Reading a binder's interface with a DUF1486-containing protein, one mutation at a time

The binder studied here covers a patch of its target that is part sheet and part helix. Several neighboring strands offer a floor of valines, aromatic rings and arginines. Beside them, a helix near the end of the chain offers acidic and basic residues close together. The target is the protein containing DUF1486 from Pirellulaceae, and the sequence shown may be one domain of it. The binder is a minibinder of 80 residues. Structures and binding outcomes alike are computed here; none has been measured.

Target sequence: MRWFEEVWNQRRTETIDEFLTEDSIAETDNGVLRGPDEFKQQVHAPMLDAFPDLHVDVEGTVTEDDSVVIRWIATGTHQGDGLGIKATGRPVQFRGVTWHRFKNDKLIGGGDYWSQDSLRRQLQDTRQ

Starting binder sequence: SPADNLSPAEKAEIRADLEWMAARLKELAGEIADLEDLLENHPGEISKHERAIAEFLLDNHREDYPGTQAEYDRAAALLQ

In silico complex, binder last:
Amino acid sequence: MRWFEEVWNQRRTETIDEFLTEDSIAETDNGVLRGPDEFKQQVHAPMLDAFPDLHVDVEGTVTEDDSVVIRWIATGTHQGDGLGIKATGRPVQFRGVTWHRFKNDKLIGGGDYWSQDSLRRQLQDTRQ
Amino acid sequence: SPADNLSPAEKAEIRADLEWMAARLKELAGEIADLEDLLENHPGEISKHERAIAEFLLDNHREDYPGTQAEYDRAAALLQ
Repeated sequence: MRWFEEVWNQRRTETIDEFLTEDSIAETDNGVLRGPDEFKQQVHAPMLDAFPDLHVDVEGTVTEDDSVVIRWIATGTHQGDGLGIKATGRPVQFRGVTWHRFKNDKLIGGGDYWSQDSLRRQLQDTRQ
Repeated sequence: SPADNLSPAEKAEIRADLEWMAARLKELAGEIADLEDLLENHPGEISKHERAIAEFLLDNHREDYPGTQAEYDRAAALLQ
């Protein structure tokens, strides 16, 4: 709960430092990230640059042992180029799921999976 | 016809988009089939949290398929 509210809705990078260690692993479409600085630079900052008004609502969770799977909906307006697509000014909504694995109250691994096809269509659909 | 108002470069771009979308539709169909097989026929091979991720991916792909098909159909109509 704190992760999405503080990291994504409140833009608190110090919460990233609180949750992640230098050995924490995040799997992404572009490979594996290690530690809080790579997450900040390659995930957090680009996403918030693209959608400065990004807001994430948690829809539900599944907890098993040291893993939490969180389903969420994000909304925002495409106002920056941070995802490699020139800002379009278009509103977006996309769903995702996040897997977090914990050890000793630290987020040591995980990944984010979201509807990238739907997001791409919302930003690039100019044919009517 | 709508195609009469398009340049050769515009038509080529639309054809490239159609090829990409056709390939994407095949990929989505395959991923849907694989996830359906996993969830229906191999439930004991995945943990509870893996099942939650697989269920999300299946739901997402099932939404993306008709969305991409509709995008394909609109683009194809521009060439007729």

In the starting model, the binder uses two helices. On its helix 1, W20 packs against target R120, and R24 forms a salt bridge with target D117. On its helix 2, K48 and H49 sit near target E64, A52 and I53 rest on target V69, and F56 lies against target R95, G96, V97 and Y113. Farther along, binder D64 and E71 both meet target R121. Each trial below changes the best design so far, called the template.

Take three mutations on helix 2 together: K48R, E63R and D64E. K48 packs on target V62 and E64 and makes a backbone hydrogen bond to E64. E63 only grazes target R95. D64 forms a salt bridge with target R121, though it also sits close to D117, which has the same charge. Would swapping the template for this triple variant improve the predicted binding?

No, it is predicted to be a large setback, and the template stays. The model gives no reliable placement for the new side chains, so their contacts can't be read. Two of the mutations keep their charge, while E63R puts a positive group near target R95, so repulsion there is one possible cause. The trial can't separate the three.

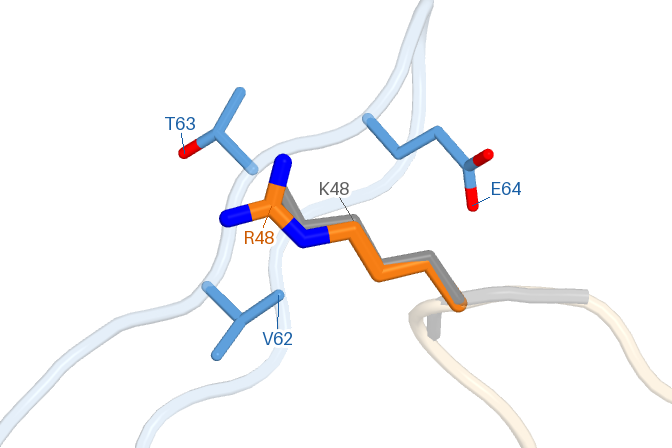
Close-up of K48R with target residues V62, T63 and E64; the old side chain is gray, the new one orange and the target blue. These views use one predicted model apiece and draw its polar contacts as dashes; a bond that most other predictions lack is treated as absent in the text.

Now a single mutation on helix 1, R24K. R24 holds a salt bridge with target D117, and lysine carries the same positive charge. What is its predicted effect on binding?

Negative. The variant is predicted to bind less well, and the template is kept. The new lysine has no trustworthy position in the model. Since the charge is unchanged, charge alone can't explain the loss; perhaps the different size and shape of arginine's end group matter here.

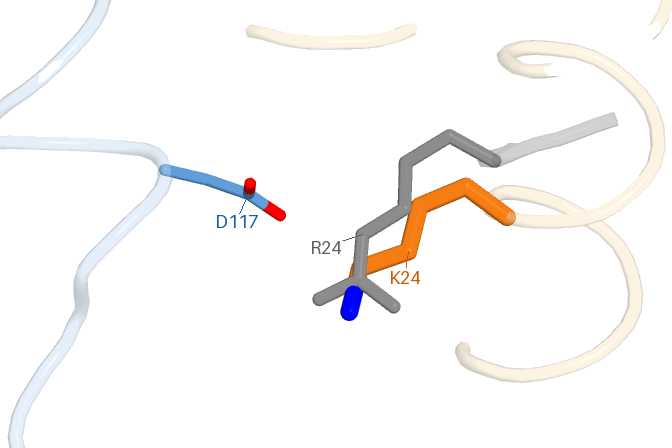
Close-up of R24K with target residue D117.

Next comes N60S, alone, on helix 2. N60 packs on target S115, in a loop. Which describes the variant better, a stronger predicted binder than the template or a weaker one?

Neither; it is predicted to bind about equally well, and the template does not change. S60 makes only slight contact with S115. The smaller side chain gives up some packing at little predicted cost, which suggests that this spot asks little of the binder.

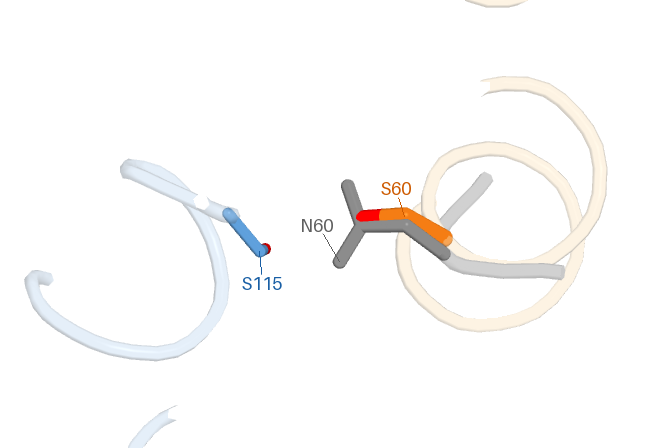
Close-up of N60S with target residue S115.

A75R changes a residue near the end of helix 2 that has no steady contact with the target. Would this variant be a predicted improvement on the template?

No, it is a predicted setback, and the template stands. R75 makes no steady contact either, so the contacts do not explain the result.

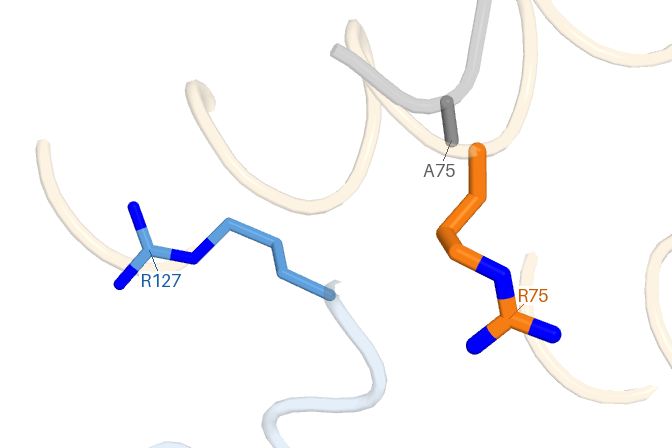
Close-up of A75R with target residue R127.

Three mutations come together next: R24W, K48H and R74F. R24 pairs with target D117, K48 packs on target V62 and E64 and makes its backbone hydrogen bond to E64, and R74 has no steady contact. What is the combined effect on predicted binding?

Negative, and strongly so; the template is retained. None of the three new side chains is placed with confidence. R24W removes the positive charge that faced D117, which probably hurts, but the other two mutations may share the blame.

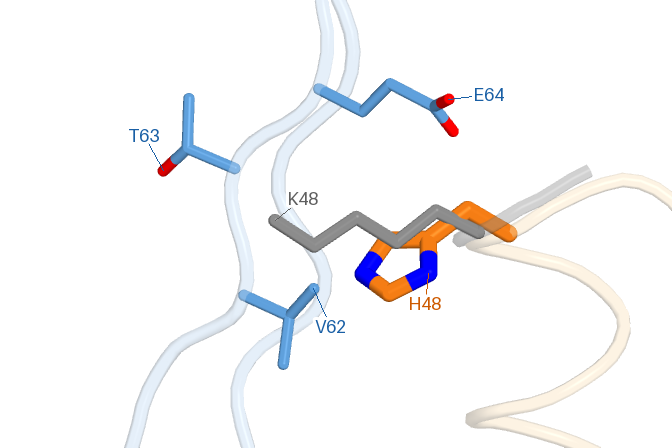
Close-up of K48H with target residues V62, T63 and E64.

Another triple follows: N60Q, E63A and E71K. In the template N60 packs on target S115, E63 lightly touches target R95, and E71 packs on target R121. Is the variant a stronger predicted binder, or a weaker one?

A much weaker one, by prediction, so the template remains. Again the model offers no dependable contacts for the new residues. E71K sets a positive charge where the neighboring target residue is also positive, so repulsion is a plausible reason, though not one this trial isolates.

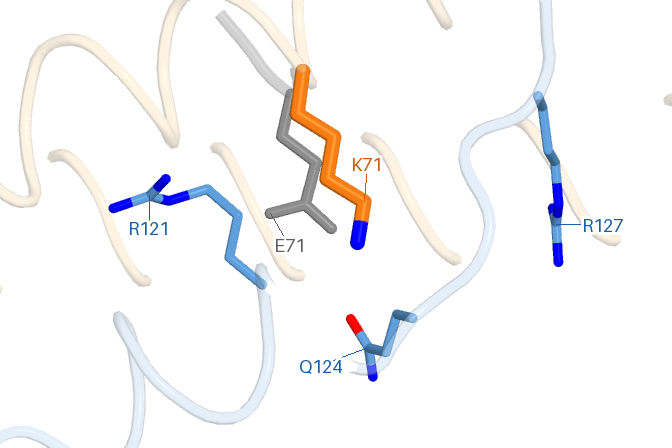
Close-up of E71K with target residues R121, Q124 and R127.

What if E63A is made alone? E63 has only that light touch on target R95. Would the single mutation improve the predicted binding?

No, it is a predicted setback, though a smaller one than the triple, and the template holds. A63 just grazes target R121, while F56 gains packing on target R71. That gain does not rescue the variant. Losing a negative charge close to R95 may be the cost.

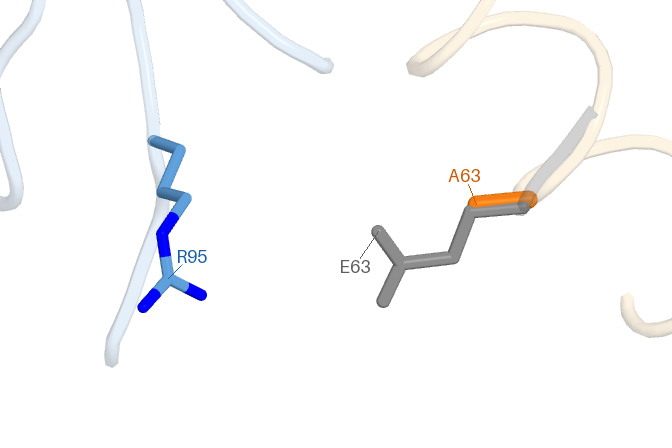
Close-up of E63A with target residue R95.

E71R tests position 71 by itself. E71 packs on target R121. What does the mutation do to predicted binding?

Negative, by a large margin, and the template is unchanged. R71 has no reliable placement. The likely reason is simple charge: an arginine now faces an arginine. This fits the result for E71K, where other mutations were present.

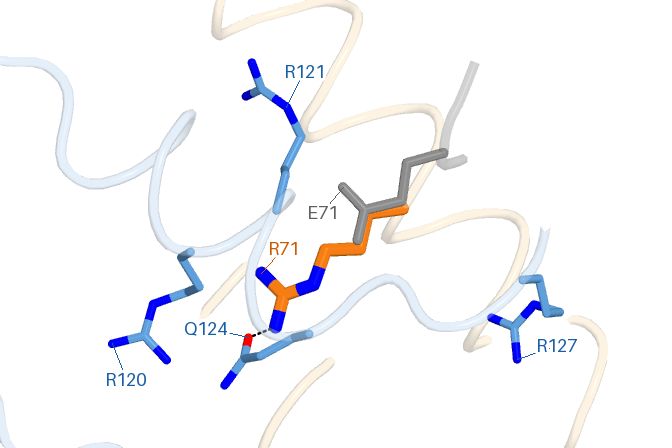
Close-up of E71R with target residues R120, R121, Q124 and R127.

H49T changes a residue with many contacts. H49 makes hydrogen bonds to target E64, one of them through its backbone, and packs on target S67 and W99. Is the threonine variant a stronger predicted binder than the template, or a weaker one?

A stronger one, by prediction, and it becomes the new template. T49 packs on target V62, T63, S67 and V69, while the listed contacts of H49 with E64 and W99 disappear. Threonine is smaller and partly nonpolar, which probably suits the valines here better than histidine does.

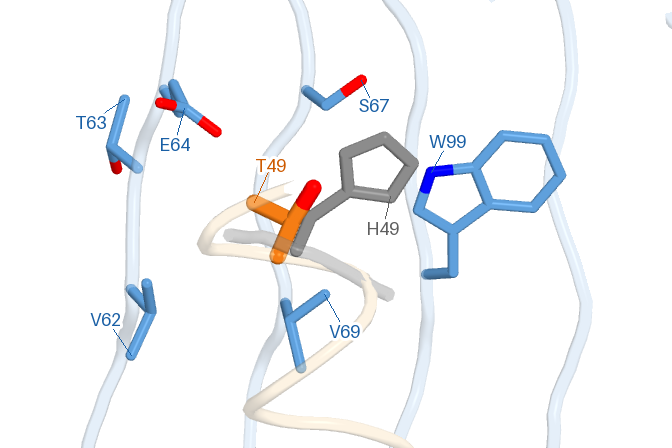
Close-up of H49T with target residues V62, T63, E64, S67, V69 and W99.

With T49 in place, consider F56V, D64W and T68E together. F56 packs on target R95, G96 and V97. D64 hydrogen-bonds to target S115, packs on D117 despite the like charge, and forms a salt bridge with R121. T68 hydrogen-bonds to R121. Would this variant raise the predicted binding?

No, it is a large predicted setback, and the T49 design remains the template. The new side chains can't be placed with confidence. D64W gives up the charge that paired with R121, and F56V gives up aromatic bulk; either could contribute, and the trial doesn't say how much.

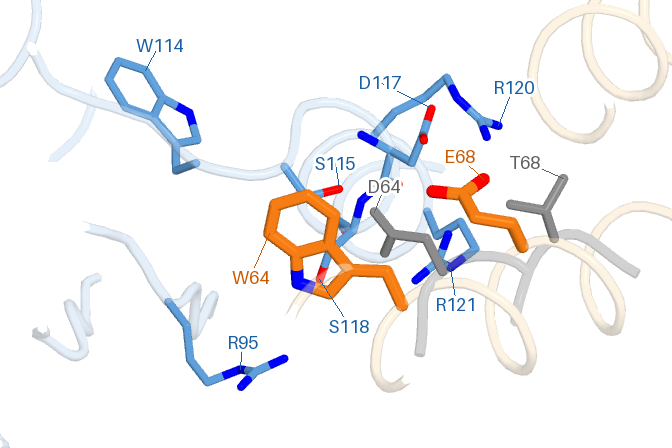
Close-up of D64W and T68E, with the variant laid onto the earlier design's pose and target residues R95, W114, S115, D117, S118, R120 and R121.

L57K is a single mutation on helix 2. L57 makes only marginal contact with target Y113. What is the effect of a lysine there on predicted binding?

Positive. The variant is predicted to bind better and becomes the template. K57 packs on Y113, and its neighbor F56 now also packs on target R71. A long, flexible lysine probably makes better use of the tyrosine's surface than the shorter leucine.

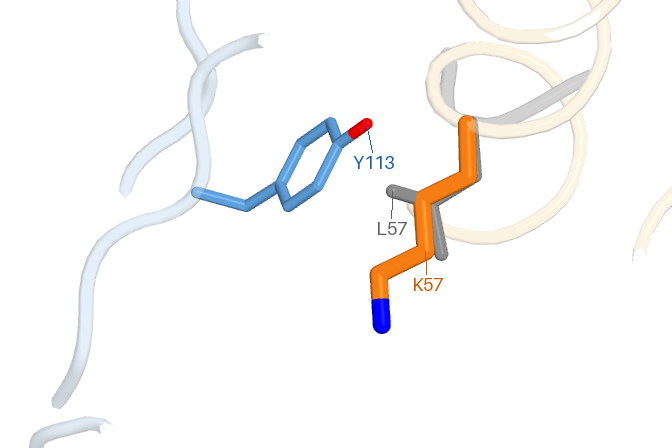
Close-up of L57K with target residue Y113.

Three aromatic replacements come next: W20Y, F56Y and D64F. W20 packs on target R120. F56 packs on target R71, R95, G96, V97 and Y113. D64 bonds to S115 and R121 and packs on D117. Does this give a stronger predicted binder than the template, or a weaker one?

A far weaker one, by prediction, so the template with T49 and K57 carries on. The model finds no reliable position for the new residues. D64F removes a negative charge beside R121, a likely cost, but the three effects can't be divided.

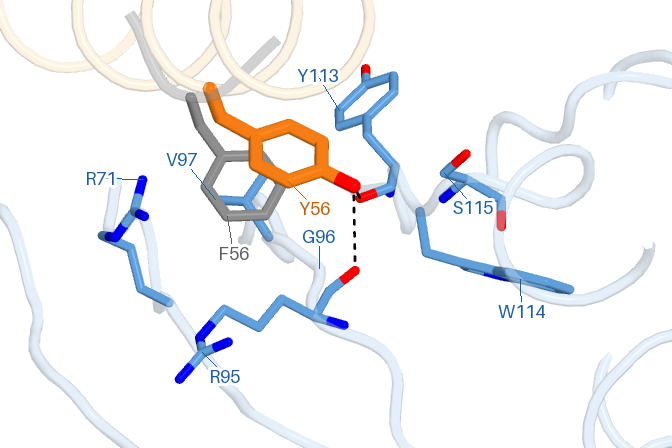
Close-up of F56Y with target residues R71, R95, G96, V97, Y113, W114 and S115.

N60S now returns, joined by T68I and E71D. In this template N60 packs on target Y113, T68 lightly touches target D117, R120 and R121, and E71 forms a salt bridge with R120 while packing on R121. Would the triple variant improve the predicted binding?

Yes, it is a predicted improvement, and it becomes the template. S60 makes slight contact with Y113 and S115, I68 packs on D117, and D71 forms a salt bridge with R121, while D64 loses its own. Aspartate keeps the negative charge that faces the arginines, which probably helps the variant hold its place. Which mutation brings the gain is not isolated, though N60S was neutral alone in the starting design.

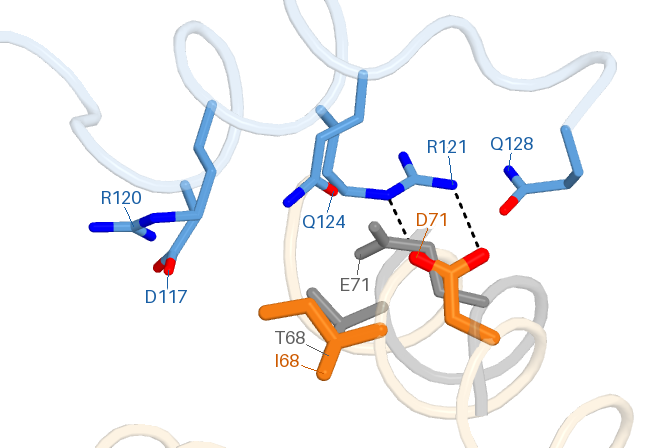
Close-up of E71D and T68I with target residues D117, R120, R121, Q124 and Q128.

From this template, take R24S, K48P and D71I. R24 packs on target D117 and forms a salt bridge with it. K48 packs on target V62 and E64 and makes a backbone hydrogen bond to E64. D71 holds its salt bridge with R121. What is the predicted effect?

Negative, and severe; the template stays. S24 only grazes D117, P48 keeps its packing on E64 but loses V62 and the backbone bond, and I71 packs on R121 without a charge to offer. D64 regains a salt bridge with R121, yet this does not compensate. The loss of charged partners at 24 and 71 is a reasonable explanation, with P48 a possible contributor.

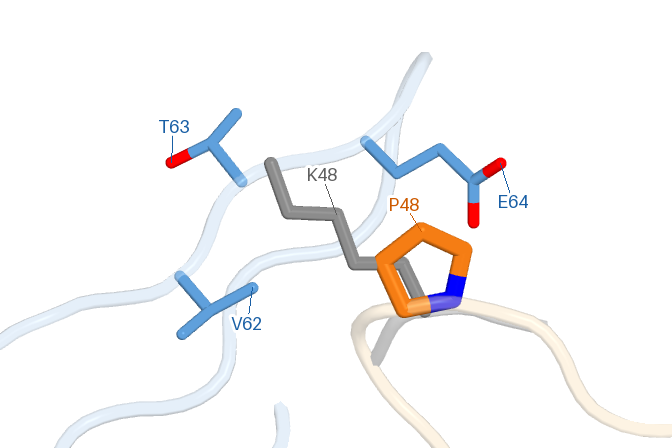
Close-up of K48P with target residues V62, T63 and E64.

The next set is L28V, F56L and D71P. L28 lightly touches target D117, F56 packs on target R71, R95, G96, V97 and Y113, and D71 pairs with R121. Is the variant predicted to be stronger than the template, or weaker?

Weaker, so the template is kept. V28 touches D117 as lightly as before. L56 keeps G96, V97 and Y113 but loses both arginines, and P71 has no steady contact. Elsewhere, I53 gains V97 and D64 gains a salt bridge with R121, while R24 loses its packing on D117, T49 its packing on T63, and H61 its hydrogen bond to Y113. Leucine lacks phenylalanine's aromatic ring, which may explain part of the loss.

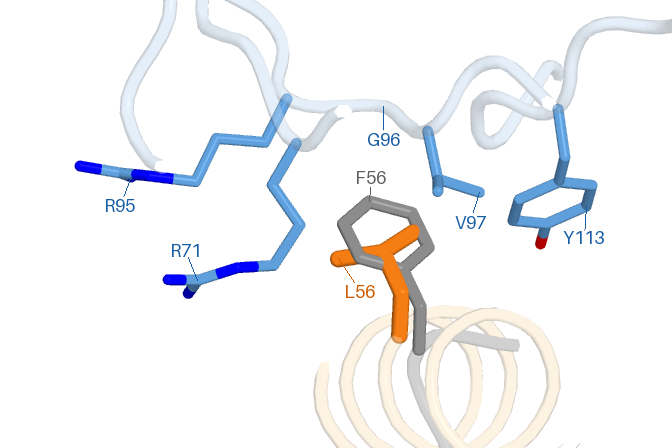
Close-up of F56L with target residues R71, R95, G96, V97 and Y113.

Last in this series are F56V, D64T and R74M. F56 has the same five target neighbors, D64 hydrogen-bonds to S115 and packs on D117 despite the like charge, and R74 lightly touches target Q128. Would this variant improve the predicted binding?

No, it is a predicted setback, and the template is unchanged. V56 packs only on R71 and V97. T64 keeps both the bond to S115 and the packing on D117, M74 has no steady contact, and T49 loses T63. The smaller valine fills less space at position 56, a likely but unisolated cause.

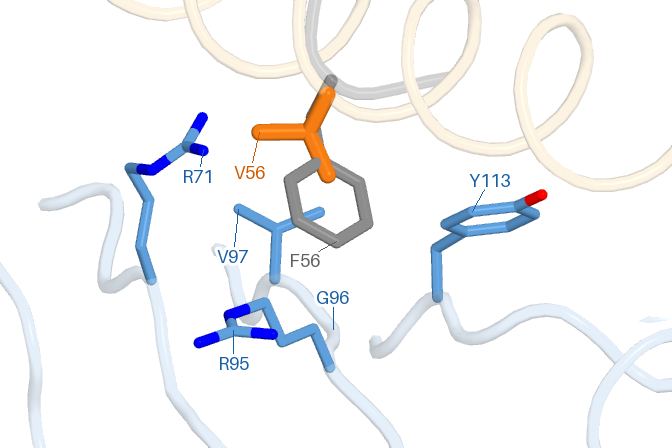
Close-up of F56V with target residues R71, R95, G96, V97 and Y113.

The best design overall is therefore the one carrying H49T, L57K, N60S, T68I and E71D. It is predicted to bind far better than the starting design, and the model is confident of its interface.

Final binder sequence: SPADNLSPAEKAEIRADLEWMAARLKELAGEIADLEDLLENHPGEISKTERAIAEFKLDSHREDYPGIQADYDRAAALLQ

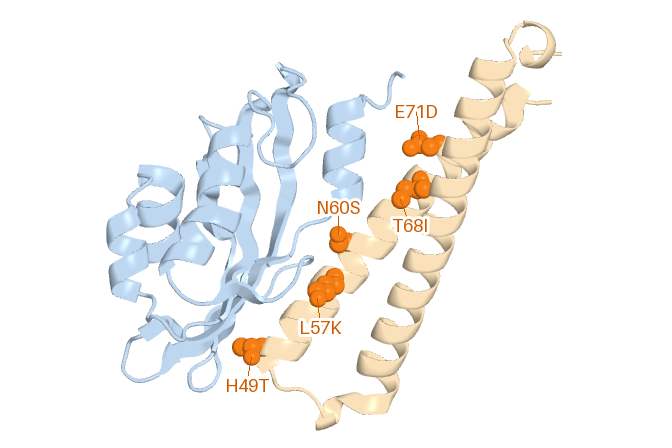
The whole final complex, with the target pale blue, the binder pale orange and the side chains that differ from the start shown as orange spheres.

What does this target want from a binder? Over the strands, the predictions favor a small, partly nonpolar residue at 49, beside the valines, and a large aromatic one at 56. Every replacement of F56 loses, though always in company. A52 and I53 also pack here but are never tested. At 57, a long lysine that reaches Y113 is favored over leucine. K48 appears only in losing combinations when changed, so keeping it is the cautious choice.

Over the helix, charge matters most. Arginine at 24 suits D117, and even lysine is predicted to be worse. Position 71 needs an acid facing R120 and R121; arginine there is predicted to be very costly. An acid at 63 is also favored over alanine, despite its slight contact. D64 is best kept, although its evidence comes only from combinations. Isoleucine at 68 arrives with a gain that it may or may not cause, and 60 tolerates serine. The predictions advise against adding positive charge beside the target's arginines, trimming F56, or placing an arginine at 75, even though the contacts leave that last loss unexplained.